The target is an HPt domain-containing protein from Eubacteriales.

Target sequence: MTIQECYEKMGGNFEEVIRRLRKEDFVKKFLVKFPDDPSYGELVESMDKGDVEVGFRAAHTLKGVCQNLGLERLFKSSNEVTEALRSGDKDKASTYMPQVKEDYKVTVDAINEFINNGE

Starting nanobody, numbered sequentially along the chain: EVQLVESGGGLVQAGGSLRLSCVASGIKVEEYFMAWYRQPPGNERDWVATIFRGVGVYADSVKGRFTVSRDNAKNTLYLQMNSLEPEDTATYYCWDDFEEIWGQGTLVTVSS

Computed backbone of the complex, before any changes:
């Protein structure tokens, strides 16, 4: 599995991230650390507790990490949650959480496949 | 408003060391790709190093001699420069890759 194929599987924007980071080896170094990022888990936990303040911070961080790594699919869904929580609308944010969870799973599954079977 | 302020430059003899600092405001350095560039006298800006989430990548010319790091509590990016050579003489700039914002630069002069 190539890094380009990994980005295709997760709906990412490889052209944007390679332009920013210059080399595939650099993209690989940063991408493989994404599953260790705690912001997704913090988002899910805070939404389960109804903690809008913590949830907003976690969603905003997840959105920012996704944007920087070119994880466009997960960026889009995490942005919807971020904006809903910015306005204090917990119920609207909750309606986006199933999409965030799906996009996160698709993203992490692709990255883990790349780690195990990539070049 | 995003601002980046570099410091720590100066005159050093070949083989010496310096640590540059970049204090950020308006962003959190841990959330974004942050980089160091340098502009040798009369030349274009060259990429030096990039850091994200504790992972650093380096230009071949500085690999093994320079280390990029950050202190999230102080919102500060560092460049530790060891085994300095005259070819390292340049104005060093901090860069926020997402906002495309430069600092004002700090001059490093390495004498032979």
């Amino acid at each position: 599995m190539t890094i380009q194929e990994c980005y295709e599987k997760m709906g990412g924007n490889f052209e944007e991230v390679i332009r920013r980071l210059r080399k595939e080896d650099f993209v690989k170094k940063f991408l493989v650390k994404f599953p260790d990022d705690p912001s997704y888990g913090e988002l899910v936990e805070s939404m389960d507790k109804g903690d809008v303040e913590v949830g907003f911070r976690a969603a905003h961080t997840l959105k920012g990490v996704c944007q920087n790594l070119g994880l466009e699919r997960l960026f889009k869904s995490s942005n919807e949650v971020t904006e809903a929580l910015r306005s204090g609308d917990k119920d609207k944010a909750s309606t986006y959480m199933p999409q965030v969870k799906e996009d996160y799973k698709v993203t992490v599954d692709a990255i883990n496949e790349f780690i195990n079977n990539g070049e | 408003e995003v601002q980046l302020v570099e410091s720590g430059g100066g005159l050093v003899q070949a083989g010496g060391s310096l640590r540059l600092s970049c204090v950020a405001s308006g962003i959190k350095v841990e959330e974004y790709f942050m980089a160091w560039y340098r502009q040798p006298p009369g030349n274009e800006r060259d990429w030096v190093a990039t850091i994200f989430r504790g992972v650093g990548v380096y230009a071949d010319s500085v690999k093994g001699r320079f280390t990029v790091s950050r202190d999230n509590a102080k919102n500060t990016l560092y460049l530790q420069m060891n085994s300095l050579e005259p070819e390292d003489t340049a104005t060093y700039y901090c860069w926020d890759d997402f906002e495309e914002i430069w600092g004002q630069g700090t001059l490093v002069t390495v004498s032979s």

Every structure and outcome here reflects a prediction model's view of the interface rather than a laboratory measurement.

With F33T+F98G applied to the binder, predicted binding is enhanced. In CDR1, F33 rests against the target's L21, F30, N68 and L69, whereas the smaller T33 meets target R20. In CDR3, G98 gives up the contact with target Q67. The pose shifts: binder F52 gains target L21 and F26 but leaves V65, and binder R53 loses its salt bridge to target D37. Removing bulk may let the nanobody settle differently, though neither change can be credited alone. The pair enters the working design.

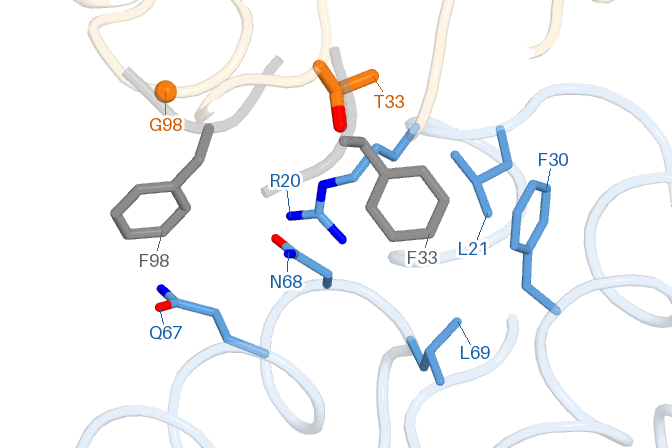
F33T+F98G, with old side chains gray, new ones orange, and target R20, L21, F30, Q67, N68 and L69 blue. Only one of the repeated predictions is pictured each time, with dashes for its possible hydrogen bonds; the text counts only contacts that most of the models share.

R53Q+D97E is evaluated next, and the computed call is strongly unfavorable. In the working design, R53 of CDR2 lies against target F30, and D97 of CDR3 forms salt bridges with target R19 and R20. The variant has no reliable pose. Glutamate keeps the charge but may reach too far, or losing the arginine may be the problem. Both changes are dropped.

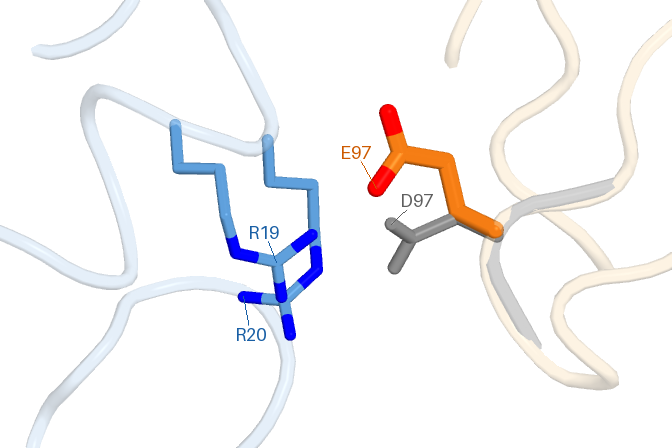
D97E laid onto the earlier pose, with target R19 and R20.

Assuming the binder acquires E100Q, the complex is expected to be more stable. This CDR3 glutamate has no lasting target contact, and the neutral glutamine only grazes target R19. Elsewhere, binder T33 gains a hydrogen bond to target N68 and the R53 bridge to target D37 returns, although binder D97 now sits near the like-charged target E16. The benefit may be indirect. Q100 is carried forward.

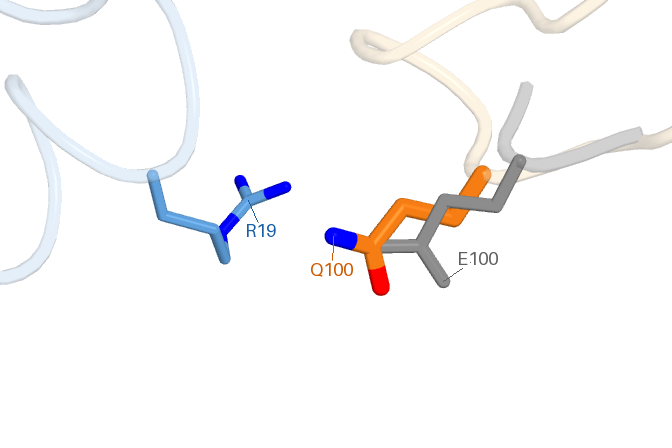
E100Q, with target R19.

Binding after F52L is predicted to be weaker. F52, in CDR2, spreads across the target's largely hydrophobic patch of L21, F26, F30, N68 and L69. Leucine keeps most of this but loses L69, suggesting that the broad aromatic ring covers the patch better. F52 stays.

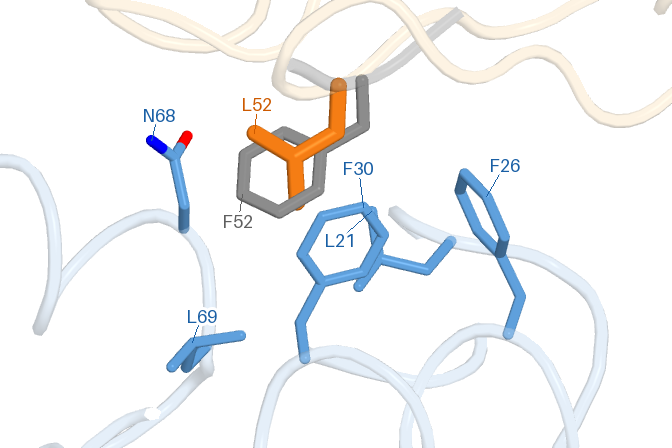
F52L, with target L21, F26, F30, N68 and L69.

For G56S, the model's verdict is strongly destabilizing. G56 of CDR2 only brushes target F26, yet with serine the binder cannot be placed with confidence. So light a contact explains little. The loop may need a backbone shape that glycine adopts easily, or may lack room for a side chain. Glycine is retained.

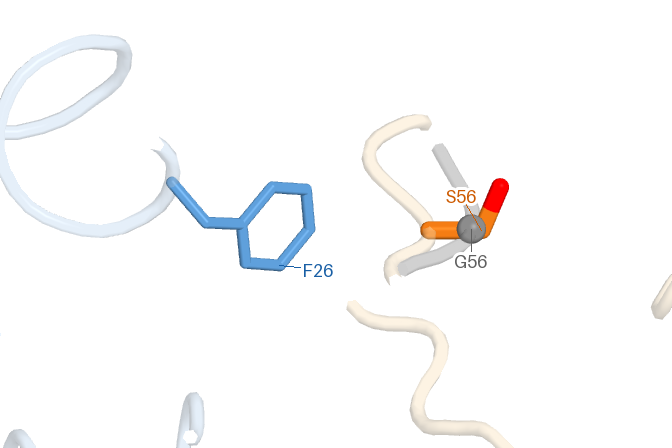
G56S laid onto the earlier pose, with target F26.

With Y32A applied, modelled binding improves. Neither tyrosine nor alanine at this CDR1 position holds a steady contact with the target. The binder even loses the T33 hydrogen bond to target N68 and the R53 bridge to target D37, so the contacts do not explain the gain. A32 joins the working design.

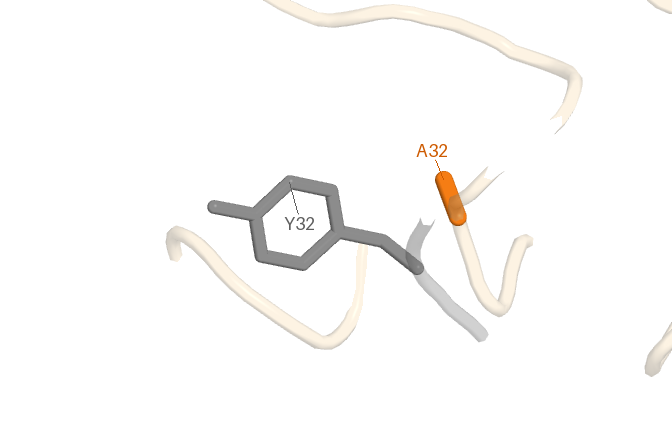
Y32A, with no target residue close enough to draw.

When V55T+G98V is evaluated, the prediction is strongly unfavorable. V55 of CDR2 leans on the target's F26 and F30, while threonine, similar in shape but polar, keeps only F26. Binder position 98 goes from no steady contact to skimming target Q67 and N68. The polar links to target N68 and D37 return without rescuing the design. A hydroxyl beside aromatic rings or a stiffer CDR3 could be responsible, and both changes are discarded.

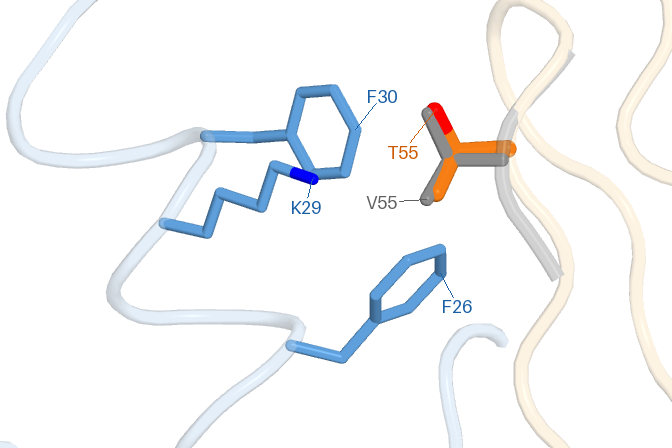
V55T, with target F26, K29 and F30.

If the binder takes on V57D+D97N, the complex is expected to be far less stable. V57 of CDR2 normally nestles against target K23 and F26, and D97 pairs with target R19 and R20. No dependable pose emerges. The variant adds charge at a nonpolar contact and removes it beside the arginines, and either could be costly. The working design stands.

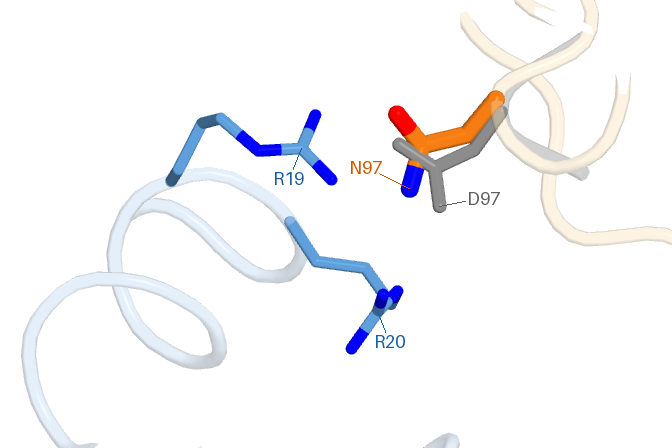
D97N laid onto the earlier pose, with target R19 and R20.

Binding after G98V alone is computed to be weaker. Neither residue makes a persistent target contact, so the cause may lie within CDR3, where a branched side chain could restrict the backbone next to D97. The loss is smaller than with V55T+G98V, which suggests that V55T adds a cost of its own. G98 remains.

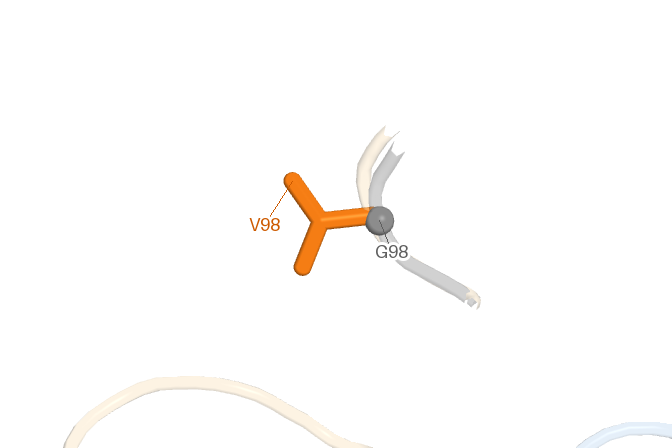
G98V, with no target residue close enough to draw.

The predicted verdict on V55T+D97N is strongly destabilizing. This time T55 keeps both target F26 and F30. N97 still lies against target R20 and hydrogen-bonds to it, but the salt bridges to R19 and R20 are gone, and the return of the R53 bridge to target D37 does not compensate. Lost charge pairing is a plausible cause, though T55 may contribute. Neither change is kept.

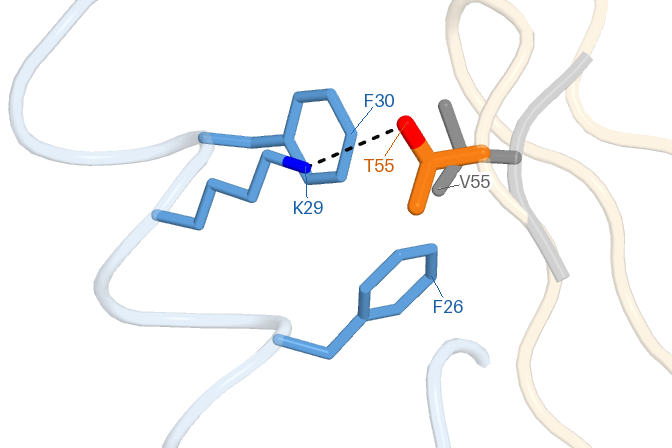
V55T, with target F26, K29 and F30.

With V57D applied alone, predicted binding is greatly reduced. Aspartate touches the same target residues as valine, K23 and F26, while binder D97 loses its bridge to target R19. A nearby lysine might seem to invite an acid, but a carboxylate probably sits poorly against the F26 ring and the lysine's hydrocarbon stem. V57 is retained.

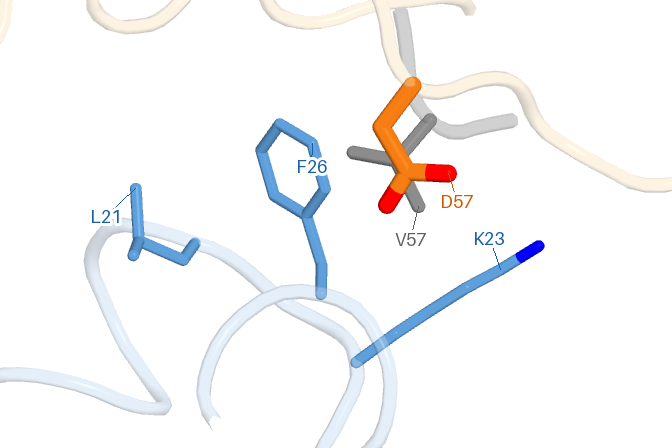
V57D, with target L21, K23 and F26.

D97N is evaluated by itself, and the computed call is strongly unfavorable. Aspartate bridges target R19 and R20, whereas the asparagine variant yields no trustworthy pose. Because the two side chains are nearly the same size, the negative charge is probably what matters. D97 stays.

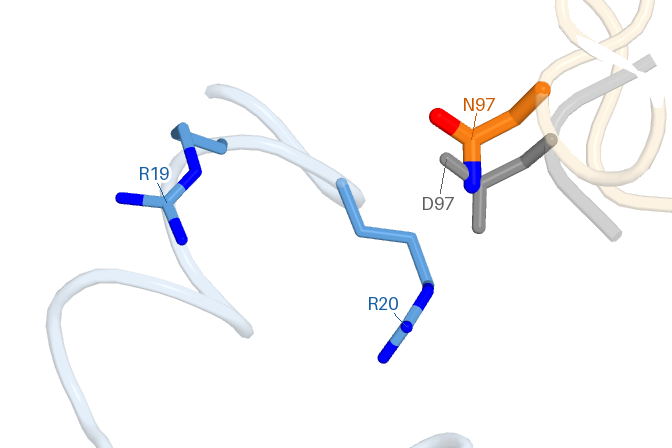
D97N, with target R19 and R20.

Assuming the binder acquires F52L, now alongside A32, the complex is predicted to be less stable. Leucine again keeps target L21, F26, F30 and N68 and loses L69. Binder T33 and the backbone of E31 gain hydrogen bonds to target N68, but these apparently cannot replace the ring's coverage. The change is dropped.

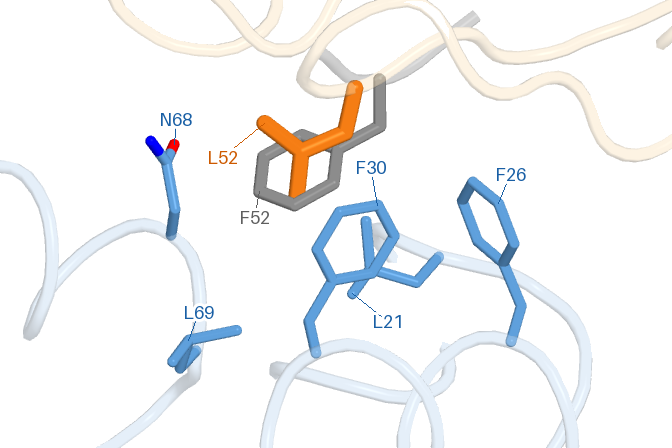
F52L, with target L21, F26, F30, N68 and L69.

Binding after F52T is expected to be much weaker. A small polar side chain replaces the ring that spans the target's hydrophobic patch, and the model finds no convincing placement. Threonine fares worse than leucine, consistent with a need for both size and nonpolar surface. F52 remains.

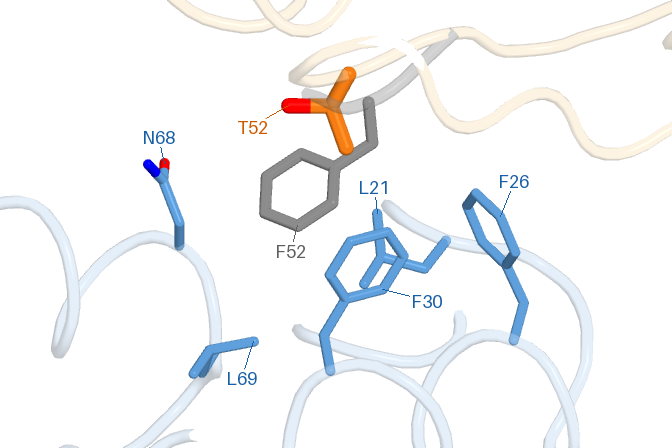
F52T laid onto the earlier pose, with target L21, F26, F30, N68 and L69.

For T33I+F52L, the modelled verdict is strongly destabilizing. Binder position 33 trades target R20 for L21 and N68, while L52 holds only F26 and F30. Binder D97 also loses its bridge to target R19. The drop exceeds that of F52L alone, so isoleucine may be crowding position 52 out of part of the patch. Both changes are set aside.

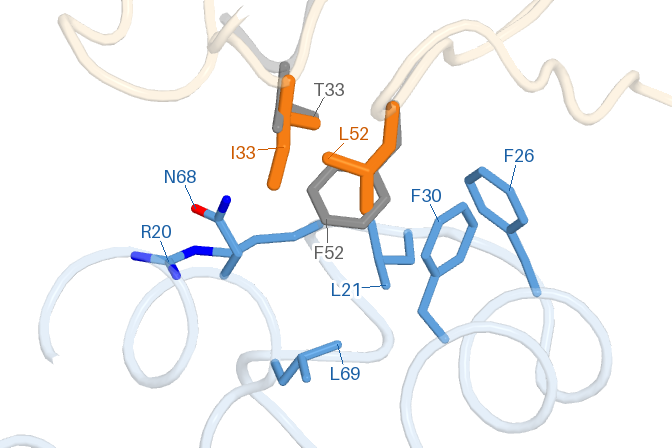
T33I+F52L, with target R20, L21, F26, F30, N68 and L69.

With F52A+V55T applied, predicted binding falls sharply. Both original binder residues contact target F26 and F30, and without them no credible pose is found. Alanine removes the ring and threonine makes its neighbor on the patch polar, which probably strips away much of the hydrophobic contact, though their shares cannot be separated. The working design is unchanged.

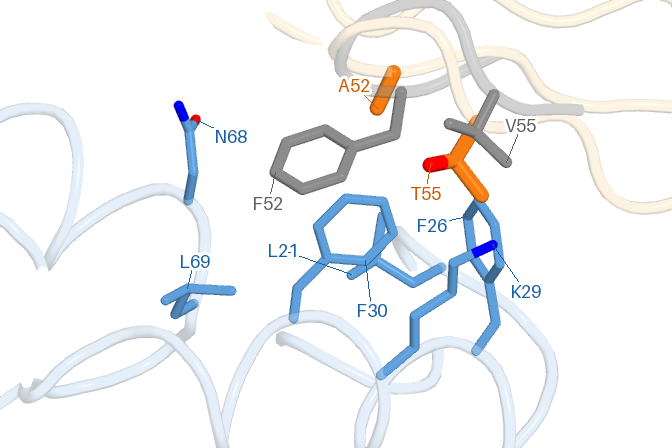
F52A+V55T laid onto the earlier pose, with target L21, F26, K29, F30, N68 and L69.

The best design overall carries Y32A+F33T+F98G+E100Q. It has a confidently modelled interface and is predicted to bind far better than the starting nanobody.

Final sequence: EVQLVESGGGLVQAGGSLRLSCVASGIKVEEATMAWYRQPPGNERDWVATIFRGVGVYADSVKGRFTVSRDNAKNTLYLQMNSLEPEDTATYYCWDDGEQIWGQGTLVTVSS

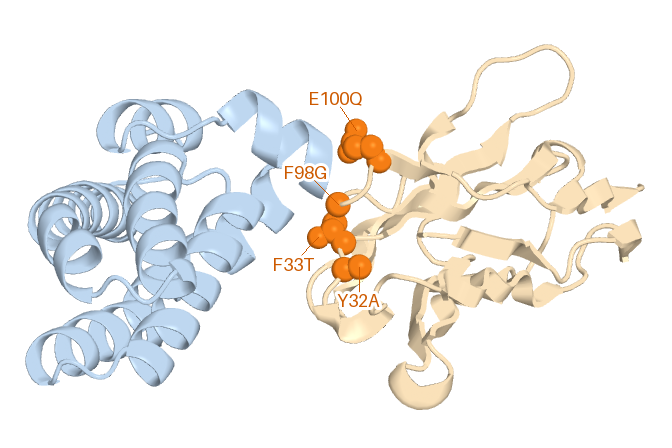
The whole final complex, with the target pale blue, the binder pale orange, and side chains that differ from the start as orange spheres.

The predictions favor a binder that covers the target's helical patch of L21, F26, F30, N68 and L69 with nonpolar side chains. In CDR2, that means an aromatic ring at 52, supported by valines at 55 and 57, with glycine at 56 and R53 against target F30. They also favor aspartate at binder position 97, facing target R19 and R20. The target's loop is held by residues not varied here: binder Y37 hydrogen-bonds to R22, W47 lies against R22 and K23, and the Y58 backbone and D60 make polar links to K23.

Around this core, the predictions prefer alanine at binder position 32, threonine at 33 together with glycine at 98, and glutamine at 100. They argue against shrinking F52, putting an acid at 57, neutralizing D97 or adding side chains at 56 and 98, and less certainly against threonine at 55 and isoleucine at 33. Extra polar links to target N68 or D37 appear in both better and worse designs, so they are a poor reason to sacrifice hydrophobic coverage or the pairing with the target's arginines.